# Shaping a minibinder against a RelE/ParE family toxin

The target is a type II toxin-antitoxin system RelE/ParE family toxin from the DPANN group.

Target sequence: MSYQLKWSNLALESLEKLPFEIAERILKKLDQVKENPKHFIEGLVGLDFKKVRVGDYRVLVDLLENEKIIAIRDLGHRKNIYKKYKTD

Starting binder: MEEEEEILEEFDEIIEEADEFKEERARKSDNEQEKRLMDIFHRISVREIKKIKEAEEGEEDMEELVEKARSIFDKLKEIFDFIEEQEFE

A model of the two together, with the target as the first chain:
């Protein structure tokens, strides 16, 4: 009954840029999220996707409840990640 | 001298071992996302090992630097076990 992860190409490219320790923490956190998604996945005001917090990093996700998929859109440092997704 | 050359060769050997390890484990996988994660962590590991090798400081701690590189490879092995346990779409 666990969710499956689906990584976008963008999220994988972002992951590769990180130090090993941070990339590892993100991967392990997402495994934890699969077991209890609604506890860890938080909504974003004005956006139709959601986030997971990992220290100073944010993982942007879609929660597809019918399919049991957590789709990983992107990830990055909290100070930078939302710049791409802000609408003017 | 020759001792320093042997230590530098150990970095290259560790990288070769990591390359062969990744190829073997990825070959056995039927899941494309699993393979991509293995590839990503392998590239991160090799990048970090190469940074250690390039930081050859000419100091007394060359053997310690090799040990750090081996530790990175050990962590790569652990994360591959973890990746193989994940469920991907």
């Amino acid at each position: 009954m666990s969710y499956q992860l689906k990584w976008s190409n963008l999220a994988l490219e972002s992951l590769e840029k990180l130090p090993f320790e941070i990339a590892e923490r993100i991967l392990k956190k997402l495994d934890q999220v699969k077991e209890n998604p609604k506890h860890f996945i938080e909504g974003l005001v004005g956006l139709d996707f959601k986030k997971v917090r990992v220290g100073d990093y944010r993982v942007l996700v879609d929660l597809l409840e019918n399919e049991k998929i957590i789709a990983i859109r992107d990830l990055g440092h909290r100070k930078n990640i939302y710049k791409k997704y802000k609408t003017d | 001298m020759e001792e320093e050359e042997e230590i530098l060769e150990e970095f290259d050997e560790i990288i070769e071992e990591a390359d062969e390890f990744k190829e073997e484990r990825a070959r056995k996988s039927d899941n494309e996302q699993e393979k991509r994660l293995m590839d990503i962590f392998h590239r991160i590991s090799v990048r970090e090992i190469k940074k250690i090798k390039e930081a050859e400081e000419g100091e007394e701690d060359m053997e310690e630097l090799v040990e750090k590189a081996r530790s990175i490879f050990d962590k790569l092995k652990e994360i591959f076990d973890f990746i193989e346990e994940q469920e991907f779409e």

Every structure and binding effect described here is predicted by computer, not measured.

## The two contact helices and the tail

What does Leu37Ile+Ile79Ala+Gln86Arg do to the starting binder, our first incumbent? Predicted affinity holds about level, so the swaps are dropped. Arg86 forms a salt bridge with target Asp31 but sits near the target's positive Lys34. Ala79 gives up most of isoleucine's packing, and the binder's tail loses its backbone hydrogen bonds to target Leu5. Gains and losses may cancel.

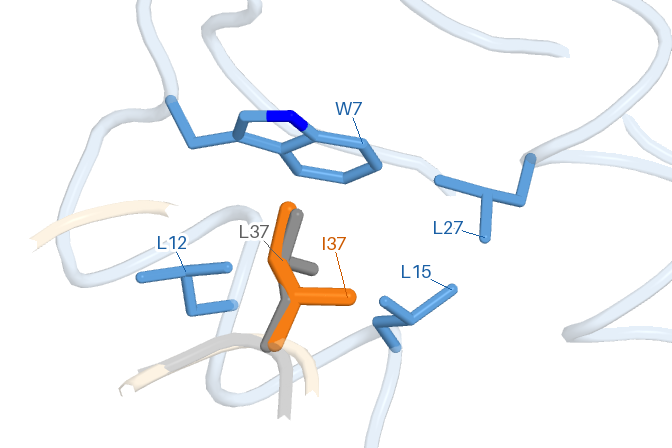
Leu37Ile beside target Trp7, Leu12, Leu15 and Leu27, with the old side chain gray, the new one orange and target residues blue. These views use one predicted model apiece and draw its polar contacts as dashes; the text goes by what most predictions agree on, which may be fewer bonds.

How does Phe82Ile+Glu89Val fare? The modelled interaction gets stronger, and this mutant becomes the incumbent. On binder helix 3, Ile82 meets target Leu27, Lys28 and Asp31, as phenylalanine did. In the tail, Val89 keeps the backbone bond to target Leu5 and the contact with Ile69, while trading Lys6 for Gln4. Valine favors an extended backbone, which may suit lying beside a target strand, but neither swap is tested alone.

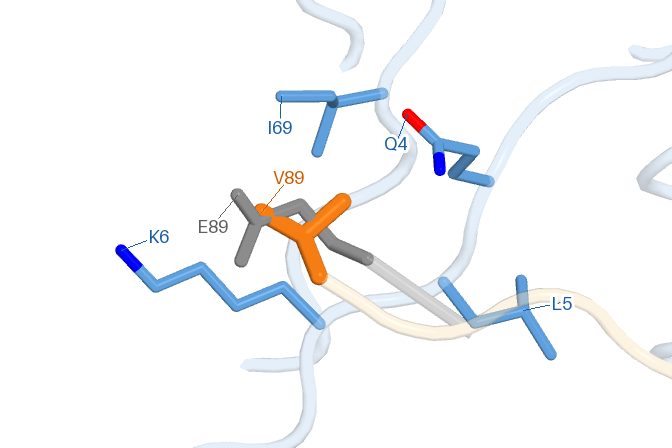
Glu89Val with target Gln4, Leu5, Lys6 and Ile69.

What comes of Ile40Leu+Glu87Asp? Predicted affinity hardly moves, and the incumbent stays. On binder helix 2, Leu40 covers the same target residues as isoleucine: Leu12, Leu15 and Glu16. Asp87 keeps the backbone bond to target Leu5 and adds a hydrogen bond to Gln4, with no evident net benefit.

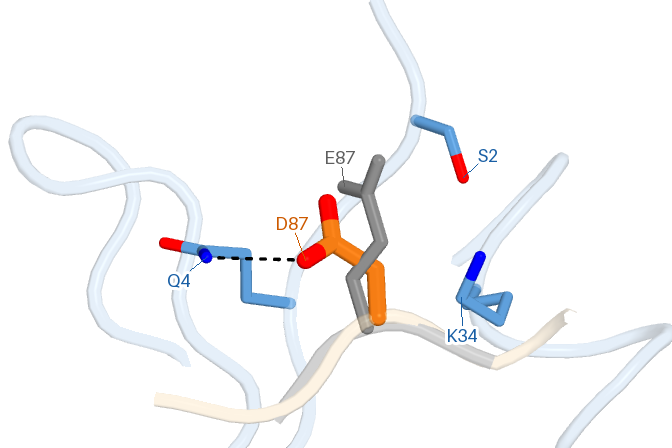
Glu87Asp near target Ser2, Gln4 and Lys34.

## Around target Trp7, Phe20 and Leu27

Does Leu37Met+Ile72Phe+Phe88Tyr shift the balance? The modelled interaction is about as strong as before, so nothing is kept. Met37 stays on target Trp7 while exchanging Leu12 for Leu15. Phe72 still meets target Phe20, and Tyr88 still lies against target Leu5 and Trp7. Each new side chain seems to offer enough nonpolar surface to do the old job.

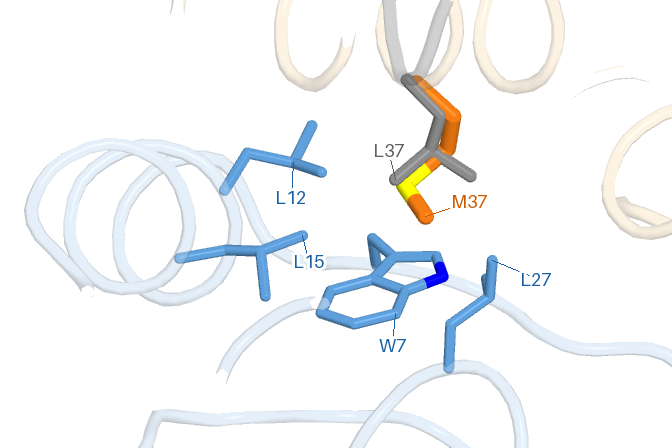
Leu37Met among target Trp7, Leu12, Leu15 and Leu27.

What about Leu37Phe+Ile44Asn+Leu76Ala? Predicted affinity falls sharply, and the mutant is discarded. Asn44 hydrogen-bonds to the backbone of target Leu18, but it leaves Glu16 and puts a polar amide against Phe20. The bulkier Phe37 reaches further across the target, while nearby binder residues lose contacts with target Lys6, Asn9 and Leu12. Polarity at 44, crowding at 37 or lost bulk at 76 could each contribute.

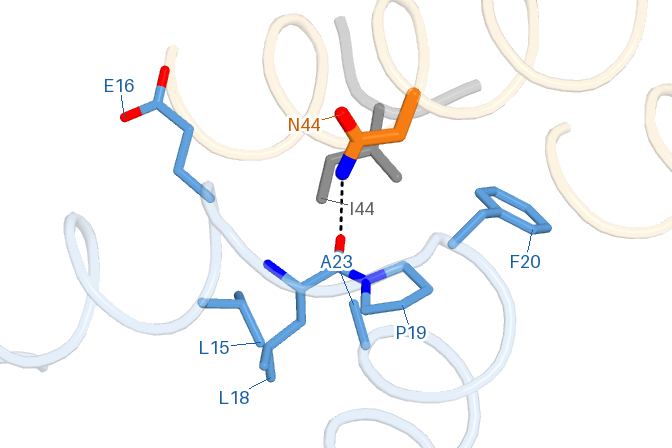
Ile44Asn with target Leu15, Glu16, Leu18, Pro19, Phe20 and Ala23.

Where does Phe41Ile+Glu78Thr+Ile79Val lead? To much the same predicted affinity, leaving the incumbent in place. Binder Phe41 lies against target Leu15, Ala23, Glu24 and Leu27, whereas Ile41 meets Phe20 and Leu27. Val79 retains only target Glu24. Thr78 loses a salt bridge to target Lys28 but also removes a negative charge near Glu24, which may compensate.

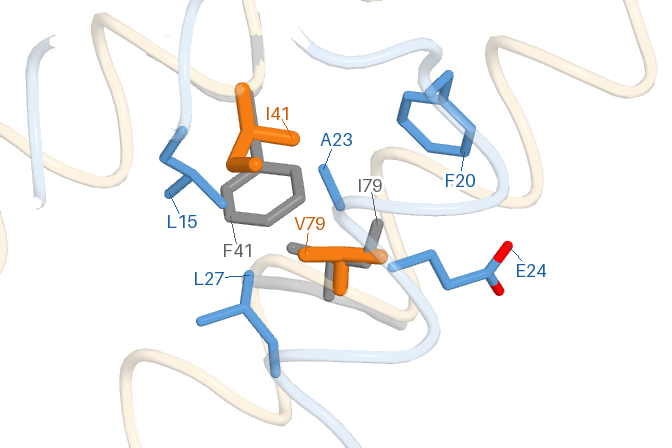
Phe41Ile+Ile79Val facing target Leu15, Phe20, Ala23, Glu24 and Leu27.

How does Arg36Leu+Arg43Tyr+Gln86Tyr compare? With the modelled interaction little changed, the incumbent holds. Removing the arginines costs a hydrogen bond to target Asn9 and a salt bridge to Glu16. Tyr86 spreads across target Leu5, Leu27, Leu30, Asp31 and Lys34, so broader packing may offset the lost polar links.

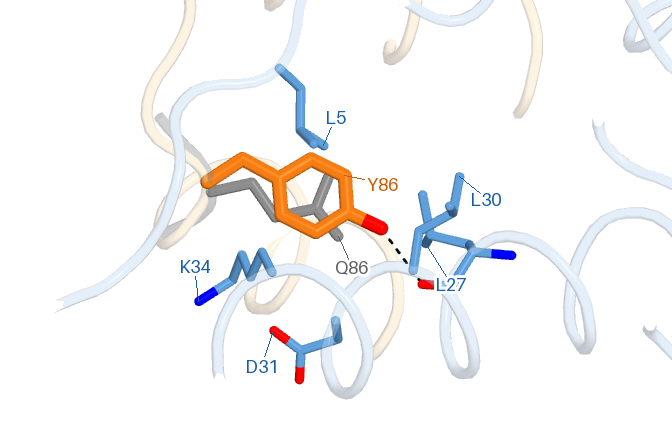
Gln86Tyr with target Leu5, Leu27, Leu30, Asp31 and Lys34.

What follows from Ser45Asp+Ile82Leu? The modelled interaction gets weaker, and both swaps are dropped. Each position keeps its partners, but binder Glu78 loses its salt bridge to target Lys28, and binder Ile40 and Ile72 part from target Leu15 and Phe20, respectively. Asp45 may be costly as a charge against the Phe20 ring, or leucine's different branching may nudge helix 3.

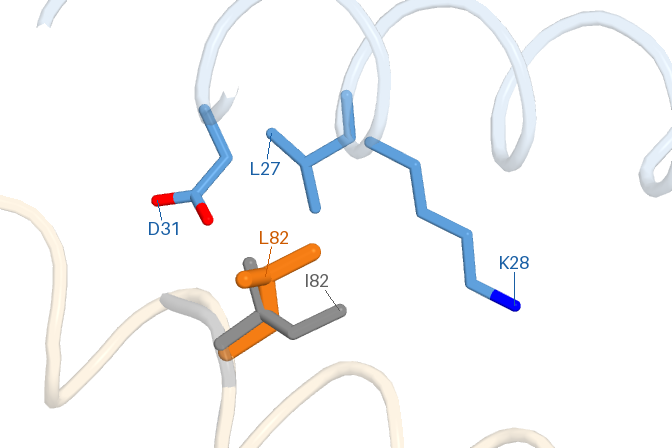
Ile82Leu beside target Leu27, Lys28 and Asp31.

And Phe41Arg+Lys75Arg? Predicted affinity falls steeply, so the incumbent remains. Both arginines form salt bridges with target Glu24, and Arg75 also pairs with Glu21. Yet Arg41 abandons phenylalanine's contacts with target Leu15, Ala23 and Leu27. Pulling a charge out of water beside that hydrophobic patch probably costs more than the salt bridges repay.

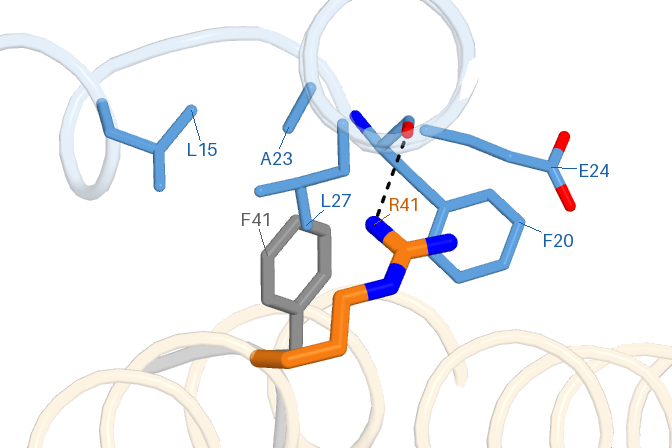
Phe41Arg with target Leu15, Phe20, Ala23, Glu24 and Leu27.

## Along the target's strand

What is the effect of Ile83Glu+Val89Ile? Predicted affinity falls, and neither swap survives. Glu83 loses isoleucine's contact with target Leu27. Ile89 no longer rests steadily on the target, giving up Gln4, Ile69 and the backbone bond to Leu5. The new charge at 83 may unsettle the tail, though the two swaps cannot be separated here.

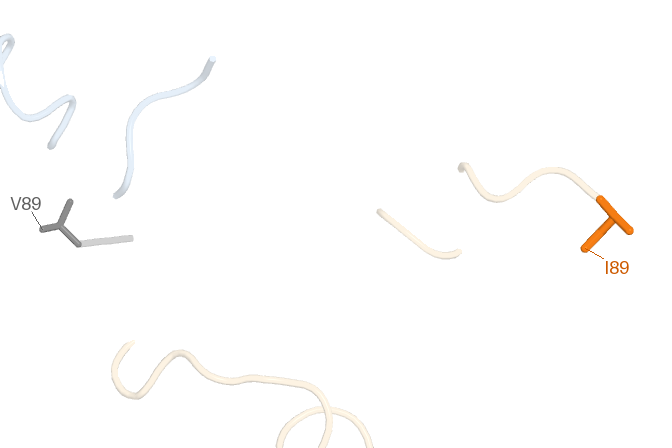
Val89Ile, with the old binder laid onto the new pose and no target residue near enough to draw.

What happens with Phe88Leu+Val89Leu? The modelled interaction stays roughly level, and the incumbent is kept. Leu88 loses target Trp7 but holds Leu5. Leu89 preserves valine's contacts, including the backbone bond, and adds target Lys6. The tail appears to accept various hydrophobic side chains while it stays alongside the strand.

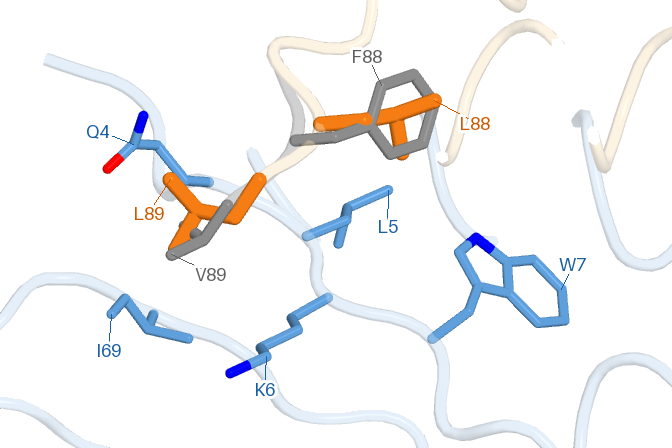
Phe88Leu+Val89Leu along target Gln4, Leu5, Lys6, Trp7 and Ile69.

## The target's helical face and its edges

How does the binder respond to Ser45Met+Lys75Glu+Ile79His? Its modelled interaction weakens, and the mutant is set aside. Met45 still touches target Phe20, and His79 keeps isoleucine's partners while adding a hydrogen bond to target Glu24. Glu75, however, replaces a salt bridge to that same glutamate with a like charge, making repulsion a plausible cause.

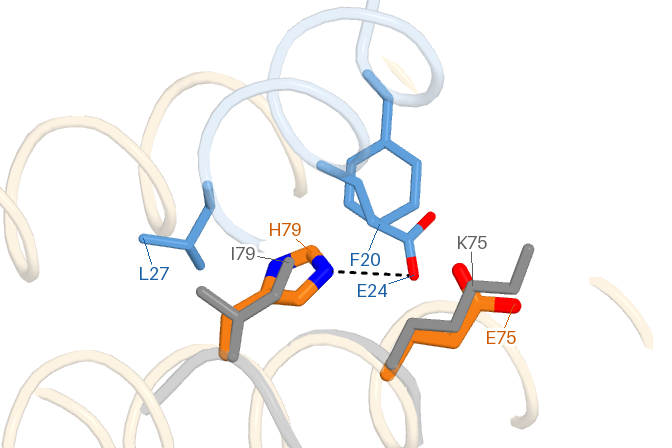
Lys75Glu+Ile79His near target Phe20, Glu24 and Leu27.

What does Gln33Asn+Phe41Lys bring? A large fall in predicted affinity, so the incumbent stands. The mutant cannot be placed reliably on the target, leaving its contacts unknown. The shorter Asn33 might miss glutamine's hydrogen bond to the backbone of target Trp7. Lys41, like arginine before it, would bring a charge to a hydrophobic patch.

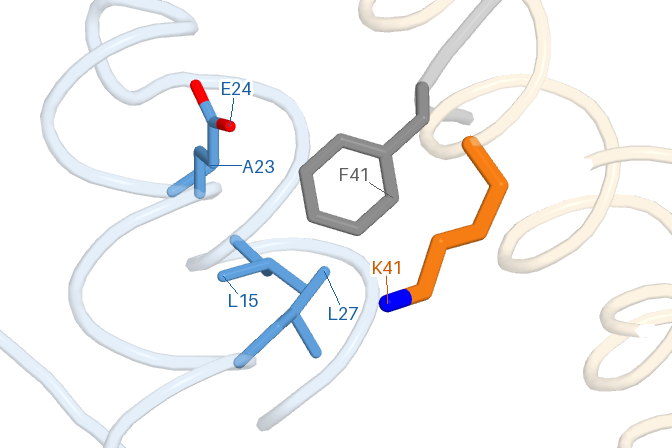
Phe41Lys with target Leu15, Ala23, Glu24 and Leu27.

Where does Phe41Ala+Lys75Thr+Gln86Met land? About even with the incumbent in predicted affinity, and it is not adopted. Ala41 only grazes target Phe20. Thr75 rests against target Phe20 and Glu24 without lysine's salt bridge, while Met86 exchanges a hydrogen bond to the backbone of target Leu27 for contact with Lys34. Losing bulk at binder position 41 seems easier to absorb than adding charge, although the other swaps could mask a cost.

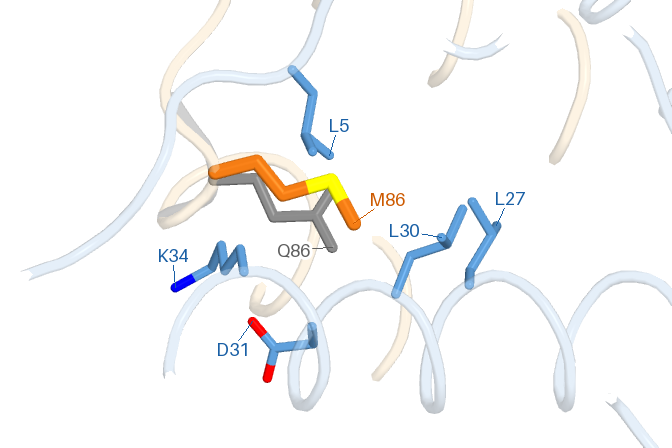
Gln86Met beside target Leu5, Leu27, Leu30, Asp31 and Lys34.

What about Arg36Gln+Lys75Thr+Gln86Met? Predicted affinity rises, and all three swaps pass into the new incumbent. Gln36 keeps target Leu12 but loses the hydrogen bond to Asn9. Thr75 behaves as before, and Met86 now lies on target Leu5, Leu30 and Lys34, a plausible fit for a flexible nonpolar chain. The previous mutant shares two of these swaps, so the difference could come from retaining Phe41, introducing Gln36 or both.

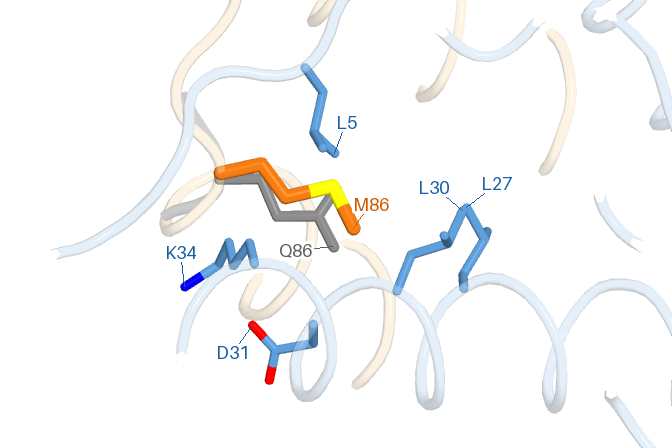
Gln86Met among target Leu5, Leu27, Leu30, Asp31 and Lys34.

How does Ile44Val+Glu48Ile+Glu87Ile turn out? The modelled interaction gets weaker, and the swaps are dropped. Ile48 and Ile87 keep the glutamates' contacts. The shorter Val44 loses target Glu16, and binder Arg47 loses its bond to the backbone of target Leu18. Asn44 also loses that Glu16 contact, suggesting that isoleucine's reach matters, though neither mutant isolates it.

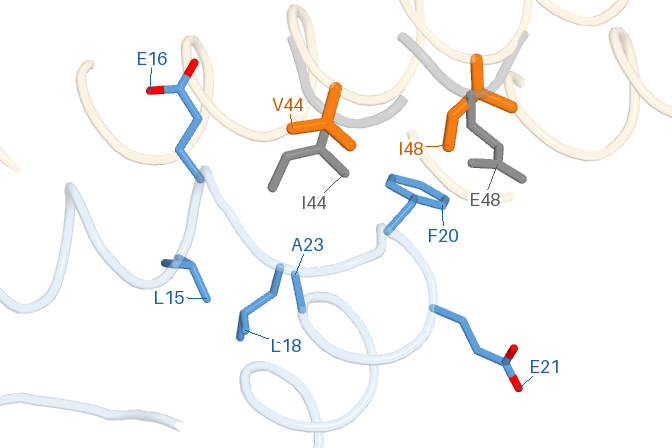
Ile44Val+Glu48Ile with target Leu15, Glu16, Leu18, Phe20, Glu21 and Ala23.

## The whole interface

The best design overall carries Arg36Gln+Lys75Thr+Phe82Ile+Gln86Met+Glu89Val and has higher predicted affinity than the start.

Final binder: MEEEEEILEEFDEIIEEADEFKEERARKSDNEQEKQLMDIFHRISVREIKKIKEAEEGEEDMEELVEKARSIFDTLKEIFDIIEEMEFV

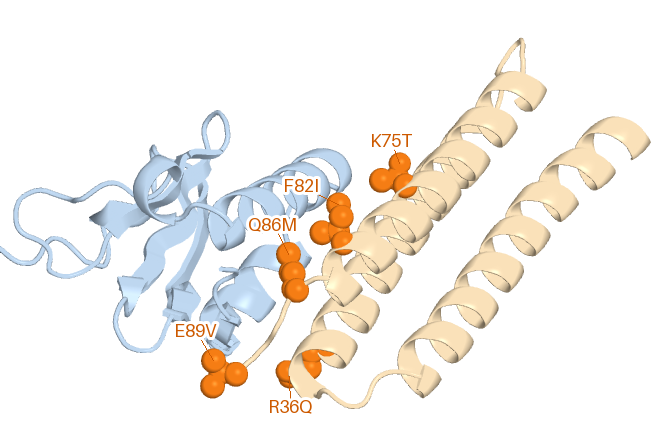
The final complex, with the target pale blue, the binder pale orange and side chains that differ from the start as orange spheres.

The predictions favor a hydrophobic stripe on binder helix 2: Leu37, Ile40, Phe41 and Ile44, covering target Trp7, Leu12, Leu15, Phe20, Ala23 and Leu27. Similar nonpolar residues appear acceptable at 37, 40 and 41, while isoleucine remains the preferred choice at 44. Polar residues border the stripe, with binder Gln33 and Arg47 bonding to target backbone and Arg43 pairing with target Glu16.

On helix 3, they favor nonpolar residues at 79, 82 and 83, and accept neutral threonine at 75. In the tail, they favor Met86 near target Leu30, hydrophobic side chains at 88 and 89, and backbone bonds from 87 and 89 to target Leu5.

Because the swaps come in groups, the cautions are inferences. The clearest is to avoid positive charge at binder position 41. Mutants with acidic residues at 45, 75 or 83, or a smaller or polar residue at 44, also lose predicted affinity. Added salt bridges and hydrogen bonds seem to count for less here than keeping the target's hydrophobic face covered.